# Nanobody design against a Fructobacillus WGR domain-containing protein

The starting design is a 119-residue nanobody (VHH) that lays its CDR3 along a strand of the target, a WGR domain-containing protein from Fructobacillus. Structures and effects on binding all come from computation rather than experiment.

Target sequence: MANEADIRAIVQTIEPLFKKLHNTLYEIILVDIEKKQTINVFFEWGRIGHATISRQVKAVSYRSEQEKASFLKALKAKTPLPISWQ

Starting nanobody: QVQLVESGGGLVQPGGSLRLSCAASGSISSFYTTGWYRQAPGEQRESVASMTGDGDIKYADSVKGRFTISRDNAKNTVALQMNSLKPEDTAVYYCHAMLESGDFYFRYWGQGTQVTVSS

Backbone model:
């Protein structure tokens, strides 16, 4: 499945960025660009009470709502990080 | 550094209209996404309307057909026109933006503006 390679790439790209610093929140942010049928995936971090910083770690194409739902389920299974849509 | 300032909230009767405005200050070259969230007491913050820099727009199902997001690039502002307001729309409304700077993206929130829909 295309999702497995994408998930691996996301996790591998996040690993060196996930420094696990004190008083720092970490999250995955998904931005769905429907016109392009693409989910842009961001790794976000920020100190509590401050603006957050993120970096795009992957762009994932989908052909259907079912593929988008499958991607989300697979990503949730491979990371303990909170995931939210923007 | 960027600051977002909301205006336009207030008290309105059911069926009424309000227009929220969000002015961005600081150095902005472009936004990746921007939009409006709301939070009612005891509830989680929810996305109401959002727009990408290239114009992809999304609305929460509960506001479709009643709310319209728009932007004025010359004034560096984003607006939310809210028509046919219902008591269920009562919440604090937050302006939100995700801005690209180099290889990084920064998310900013306004402090919020209260919208109350009541007889």
């Amino acid at each position: 499945m295309a999702n497995e390679a994408d998930i691996r790439a996301i996790v591998q790209t996040i690993e060196p960025l996930f420094k696990k610093l004190h008083n720092t929140l970490y999250e995955i942010i998904l931005v769905d660009i429907e016109k392009k049928q693409t989910i842009n995936v961001f790794f976000e971090w920020g100190r509590i009470g401050h603006a957050t910083i993120s970096r795009q770690v992957k762009a994932v194409s989908y052909r259907s709502e079912q593929e988008k739902a499958s991607f989300l389920k697979a990503l949730k299974a491979k990371t303990p990080l909170p995931i939210s849509w923007q | 550094q960027v600051q977002l300032v909301e205006s336009g909230g207030g008290l309105v009767q059911p069926g009424g209209s309000l227009r929220l405005s969000c002015a961005a200050s600081g150095s902005i070259s472009s936004f990746y996404t921007t939009g409006w969230y709301r939070q009612a007491p005891g509830e989680q913050r929810e996305s109401v309307a959002s727009m990408t820099g290239d114009g992809d727009i999304k609305y929460a199902d509960s506001v479709k057909g009643r709310f319209t997001i728009s932007r004025d690039n010359a004034k560096n502002t984003v607006a939310l026109q809210m028509n046919s307001l219902k008591p269920e729309d009562t919440a604090v409304y937050y302006c939100h933006a995700m801005l690209e700077s180099g290889d990084f993206y920064f998310r900013y929130w306004g402090q919020g503006t209260q919208v109350t829909v009541s007889s």

Numbering is sequential along each chain, not by an antibody scheme. CDR3 makes backbone hydrogen bonds to target Thr52 and Ser54. CDR1 reaches target Val31, Phe42 and the C-terminal Gln86, while CDR2 meets the charged stretch from target Asp32 to Lys36. Each design makes replacements in the incumbent, the best nanobody so far.

## 1. Asp103Glu and Tyr105Phe

In CDR3, Asp103 grazes target Ser54 and Arg55, while Tyr105 rests on target Phe42 and bonds to Ser54. Taken as a whole, the variant is predicted to bind more tightly than the start, and it becomes the incumbent. Glu103 forms a salt bridge with target Arg55, probably thanks to its longer reach. Phe105 keeps the packing and backbone pairing without a hydroxyl.

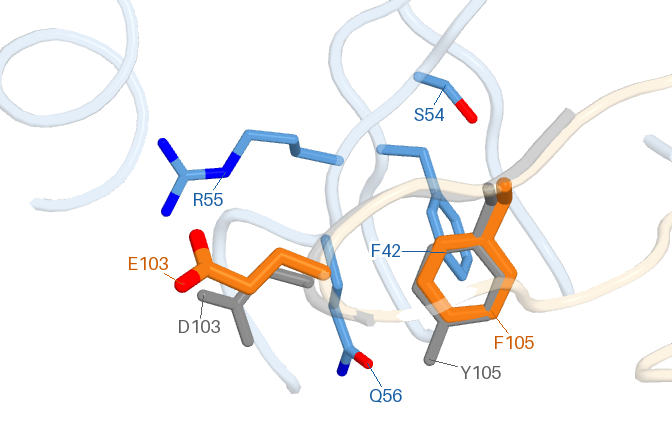
Asp103Glu and Tyr105Phe beside target Phe42, Ser54 and Arg55, with old side chains gray, new ones orange and target residues blue. Only one of the repeated predictions is pictured each time, with dashes for its possible hydrogen bonds; the text follows the consensus of the predictions, so the two can differ.

## 2. Tyr32Lys and Phe105Trp

Tyr32 in CDR1 lies against target Val31 and Phe42 and hydrogen-bonds to Asn40. Phe105 shares Phe42. If we introduce both replacements, we expect far looser binding. No reliable placement emerges, so any explanation is tentative: a charge and a bulkier ring may disrupt this hydrophobic cluster.

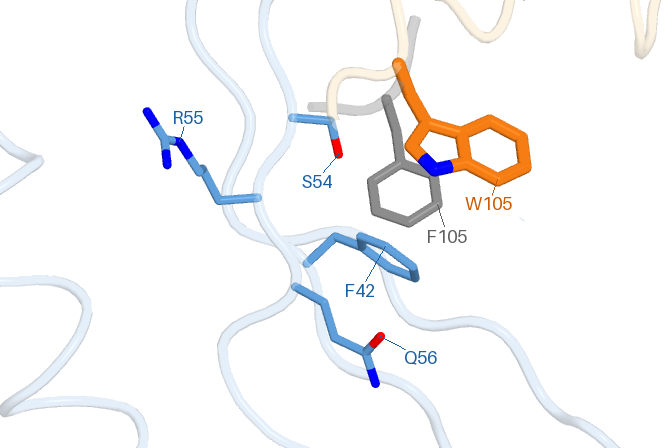
Phe105Trp near target Phe42, Ser54 and Gln56.

## 3. Glu100Pro and Phe104Tyr

In CDR3, Glu100 has no lasting target contact, while Phe104 nestles against target Trp45, Ile53 and Arg55. The predicted binding outlook is strongly positive, and both replacements are kept. Tyr104 has the same partners and Pro100 has none, so local contacts do not explain the gain. Proline may stiffen the loop, or tyrosine may suit a partly polar site.

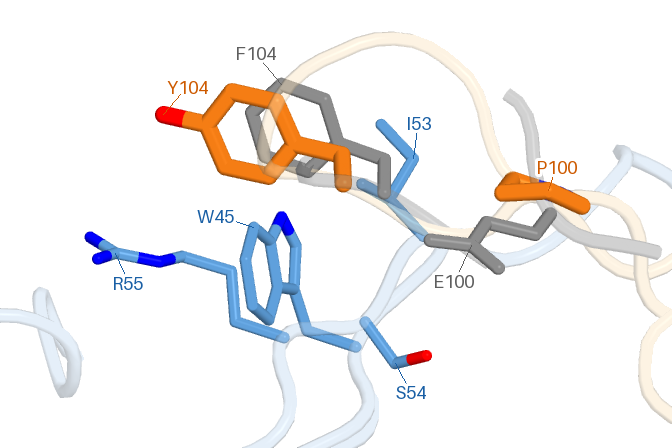
Glu100Pro and Phe104Tyr, with target Trp45, Ile53 and Arg55.

## 4. Phe106Pro and Arg107Lys

Phe106 in CDR3 leans on target Ile53. Arg107 makes a salt bridge to target Glu44, pairs with the Thr52 backbone and hydrogen-bonds to Gln86. Our model estimates that this pair greatly diminishes binding. Lys107 preserves those links, while Pro106 only brushes the target. Proline may distort the paired strand, though lysine could also contribute.

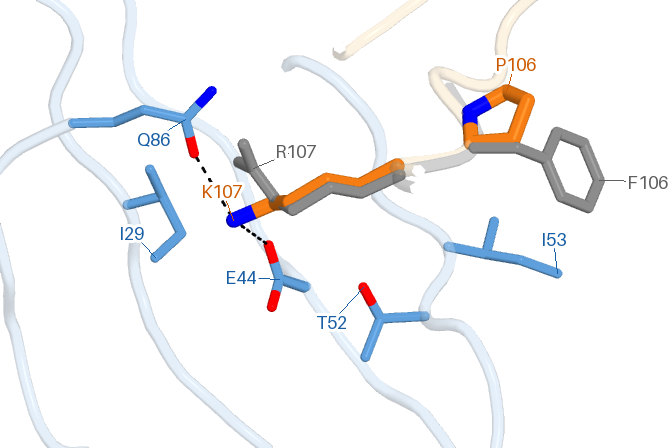
Phe106Pro and Arg107Lys near target Glu44, Thr52, Ile53 and Gln86.

## 5. Tyr32Leu and Gly55Ile

Tyr32 contacts target Val31, Asn40 and Phe42, and Gly55 in CDR2 skims target Lys35. With the incumbent as baseline, predicted affinity falls sharply. The complex cannot be modelled with confidence. Leucine lacks tyrosine's ring and hydroxyl, and isoleucine may strain a loop built around glycine.

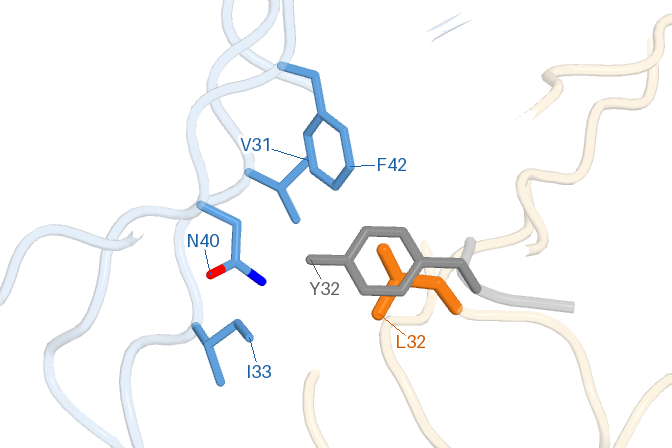
Tyr32Leu near target Val31, Asn40 and Phe42.

## 6. Phe31Val and Ser101Arg

Neither Phe31 in CDR1 nor Ser101 in CDR3 touches the target consistently. Against the incumbent, the predicted binding advantage goes to the variant, which takes over. The new residues also make no stable contact, and binder His96 loses its packing on target Gln86, so the contacts leave the gain unexplained.

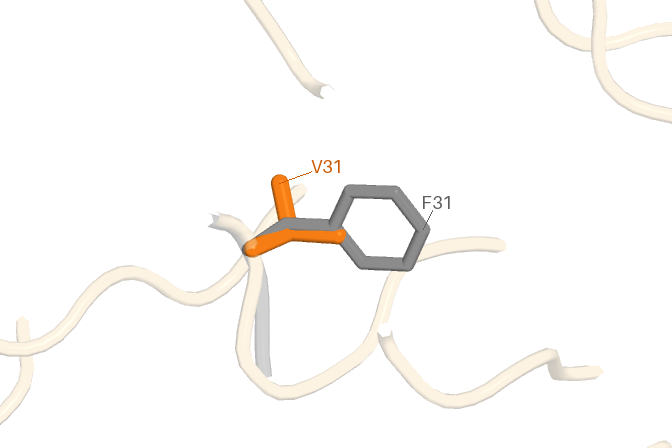
Phe31Val, with no target residue close enough to draw.

## 7. Phe106Gln and Arg107Lys

Phe106 sits on target Ile53, and Arg107 links target Glu44, Thr52 and Gln86. This variant is expected to bind far less tightly than the incumbent. Gln106 shifts to target Ala51, which binder Tyr108 leaves. Lys107 again retains its partners, so the cause is unclear, though lysine may imitate arginine's broad guanidinium group poorly.

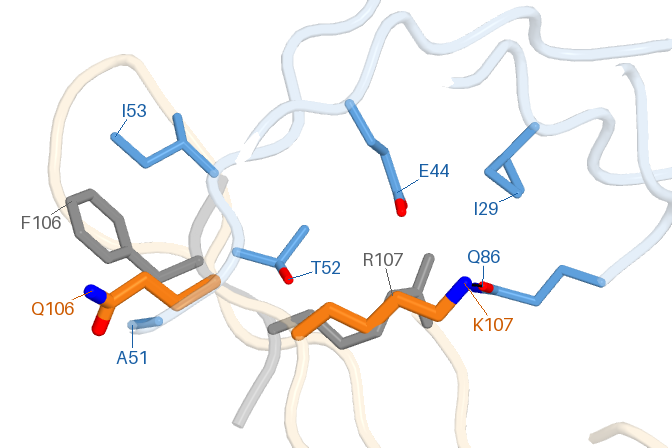
Phe106Gln and Arg107Lys near target Glu44, Ala51, Thr52 and Ile53.

## 8. Thr33Ser and Phe106Val

Thr33 in CDR1 packs against and hydrogen-bonds to target Gln86, while Phe106 covers target Ile53. With both replacements, we expect tighter binding, and this design becomes the incumbent. Ser33 keeps the hydrogen bond, and binder Ser50 now meets Gln86. Val106 only grazes target Ala51 and Thr52, so the ring appears dispensable. Valine's preference for strands may help.

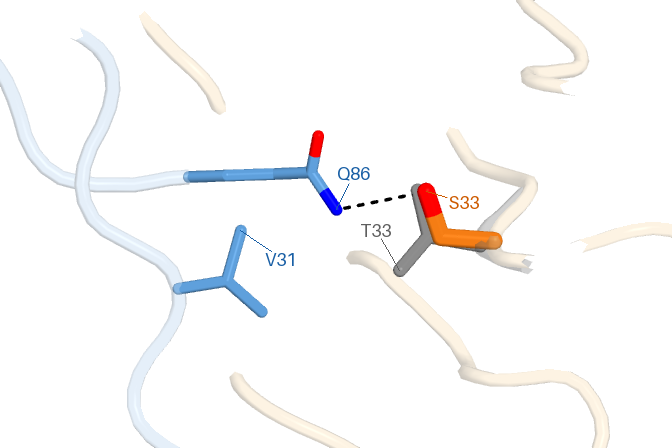
Thr33Ser beside target Val31 and Gln86.

## 9. His96Gln and Phe105Ser

His96 in CDR3 lightly touches target Gln86, and Phe105 rests on target Phe42. The predicted binding outlook is strongly negative. Gln96 makes no lasting contact. Ser105 keeps its backbone bond to target Ser54 but loses Phe42, and binder Tyr32 loses both Phe42 and Asn40. The two binder rings may support each other.

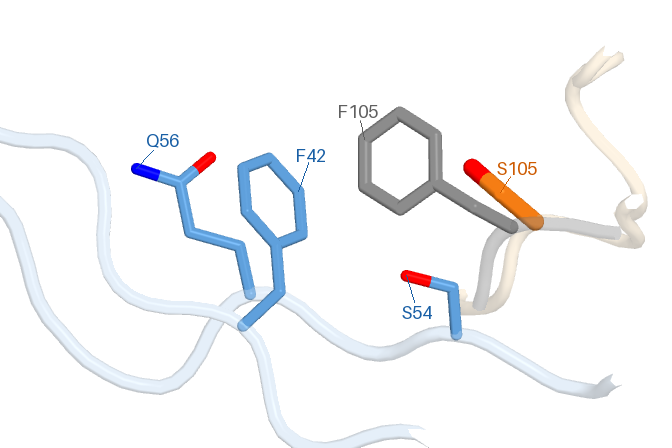
Phe105Ser near target Phe42 and Ser54.

## 10. Phe105Leu and Arg107Lys

Phe105 contacts target Phe42 and Ser54, and Arg107 engages target Glu44, Thr52 and Gln86. Our model estimates much weaker binding. Leu105 and Lys107 retain all these partners, so contacts say little. Arg107Lys has now accompanied large predicted losses with different companions, which casts suspicion on it without isolating it.

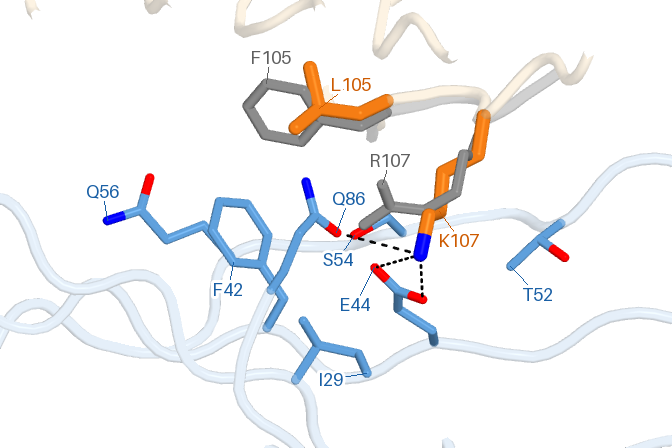
Phe105Leu and Arg107Lys near target Phe42, Glu44, Thr52 and Ser54.

## 11. Ser50Ile and Lys58Gly

In CDR2, Ser50 abuts target Gln86. Lys58 forms salt bridges with target Asp32 and Glu34, despite the like charge of target Lys68 nearby. Relative to the incumbent, predicted affinity drops steeply. Ile50 still touches Gln86, but Gly58 reaches nothing. Leaving the acidic pair unpartnered is the likelier cause.

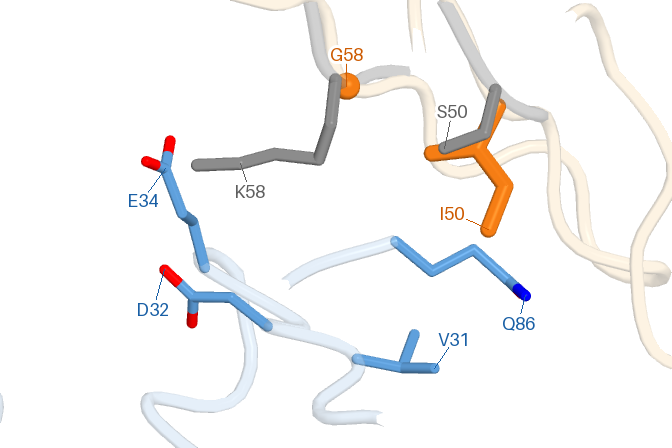
Ser50Ile and Lys58Gly near target Asp32, Glu34 and Gln86.

## 12. Ser33Asn and Tyr108Ser

Ser33 hydrogen-bonds to target Gln86, and Tyr108 in CDR3 lies over target Ala51. In predicted binding, the advantage goes to the incumbent. Asn33 keeps the bond, but Ser108 hardly reaches Ala51, and binder Ser50 loses Gln86. Reduced packing may account for the decline.

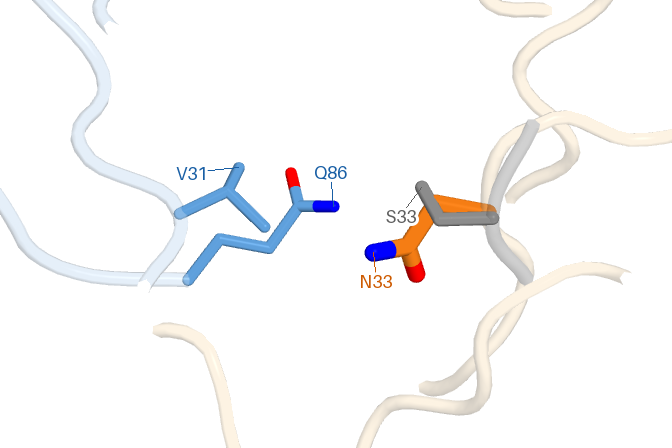
Ser33Asn beside target Val31 and Gln86.

## 13. Tyr32Leu and Tyr108Ile

Tyr32 touches target Val31, Asn40 and Phe42, while Tyr108 covers target Ala51. This variant is predicted to bind much less tightly than the incumbent. Leu32 has no consistent contact, Ile108 only skims Ala51, and binder Lys58 loses its salt bridge to target Asp32. Hydrophobicity alone seems a poor substitute for tyrosine's reach and flat face.

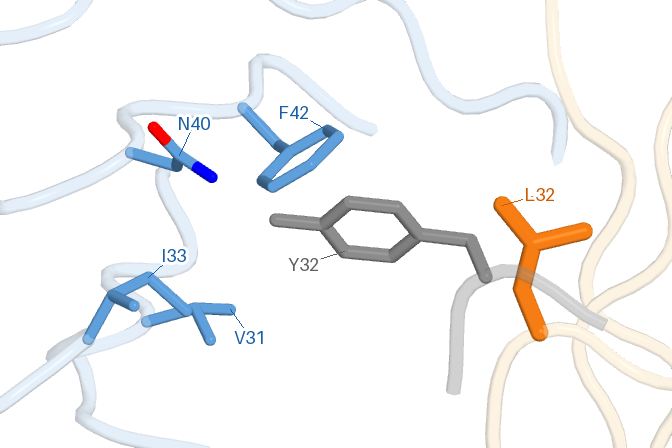
Tyr32Leu with target Val31, Ile33, Asn40 and Phe42.

## 14. Ser33His and His96Ser

Ser33 bonds to target Gln86, which His96 just brushes. If we make these replacements, we expect far looser binding. His33 presses on target Val31 and Gln86 without the hydrogen bond, Ser96 makes no stable contact, and binder Trp109 loses its bond to target Thr52. The imidazole may crowd the space around Gln86.

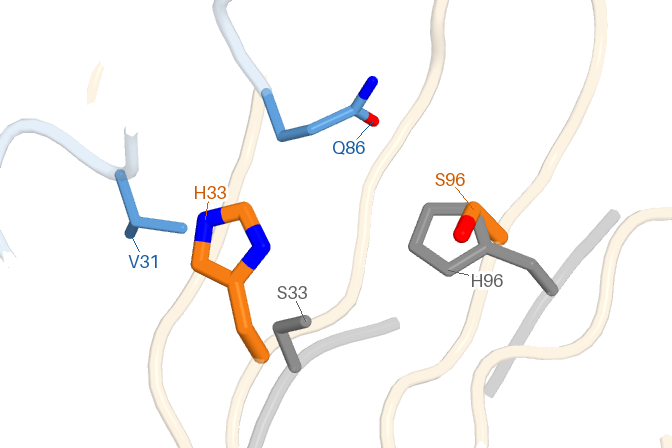
Ser33His and His96Ser near target Val31 and Gln86.

## 15. Tyr104Gln and Arg107Gln

Tyr104 spans target Trp45, Ile53 and Arg55, and Arg107 pairs with target Glu44. The predicted binding outlook is sharply negative. Gln104 keeps only Ile53. Gln107 retains the backbone bond to target Thr52 and gains a bond to Ser54, but gives up the salt bridge and Gln86. Losing both ring and charge probably matters.

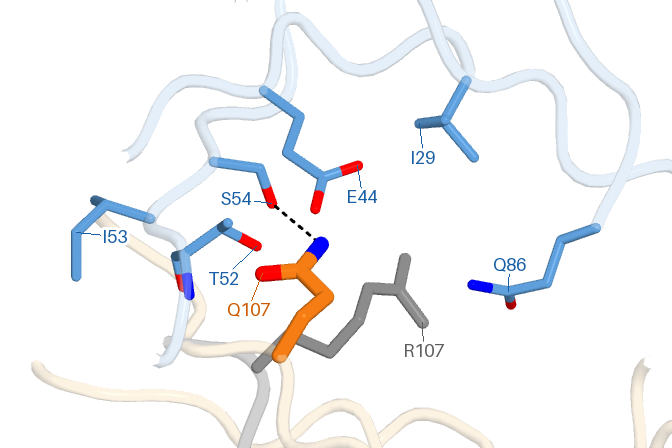
Arg107Gln near target Glu44, Thr52, Ser54 and Gln86.

## 16. Ser33Gly and Lys58Arg

Ser33 bonds to target Gln86, and Lys58 bridges target Asp32 and Glu34. Our model estimates that this pair diminishes binding. Gly33 loses its hydrogen bond, and Arg58 lies against target Asp32 and Trp85 without either salt bridge. New binder hydrogen bonds to the target's C-terminal backbone apparently fail to compensate.

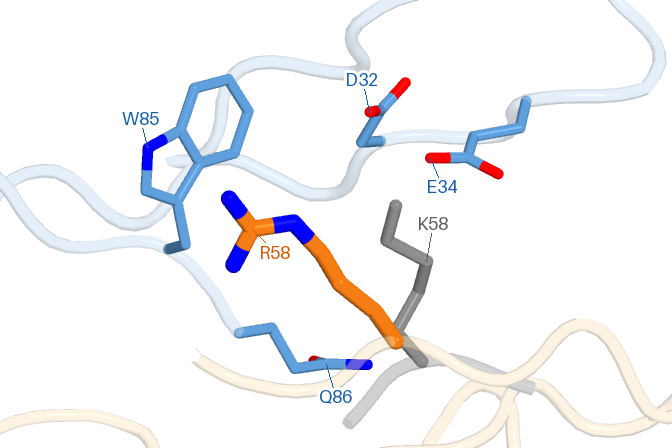
Lys58Arg near target Asp32, Glu34 and Trp85.

## The final design

Design 8 is the overall best, with a confidently modelled interface and predicted binding far above the start. It carries Phe31Val, Thr33Ser, Glu100Pro, Ser101Arg, Asp103Glu, Phe104Tyr, Tyr105Phe and Phe106Val. The early salt bridge from Glu103 is not among its final contacts.

Final nanobody: QVQLVESGGGLVQPGGSLRLSCAASGSISSVYSTGWYRQAPGEQRESVASMTGDGDIKYADSVKGRFTISRDNAKNTVALQMNSLKPEDTAVYYCHAMLPRGEYFVRYWGQGTQVTVSS

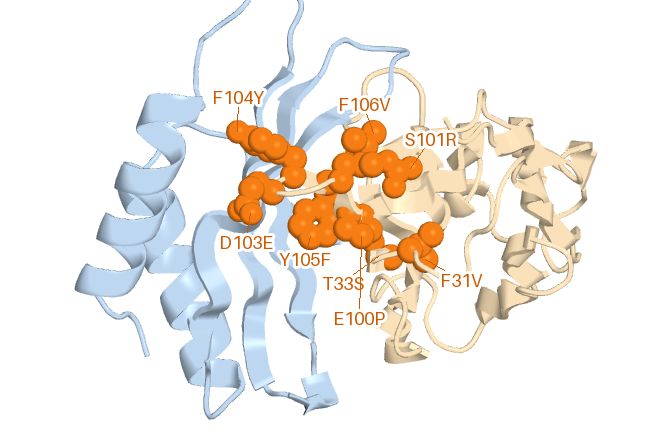
The final complex, with the target pale blue, the binder pale orange and side chains that differ from the start as orange spheres.

## What this target wants

Replacements came in pairs, so individual preferences are inferences. The predictions favor a CDR3 paired with the target backbone at Thr52 and Ser54, supported by aromatic binder residues: Tyr32 and Phe105 around target Phe42, Tyr104 across target Trp45, Ile53 and Arg55, and Tyr108 over target Ala51.

They also favor specific positive side chains on the binder, Arg107 for target Glu44 and Lys58 for target Asp32 and Glu34. A small hydroxyl residue at binder position 33 suits target Gln86, while valine suffices at binder position 106 and proline fits at 100.

The predictions argue against removing the rings at binder positions 32, 104, 105 and 108, enlarging the side chains at 33 or 105, and neutralizing 58 or 107. Even exchanging lysine and arginine at those last two positions accompanies weaker predicted binding.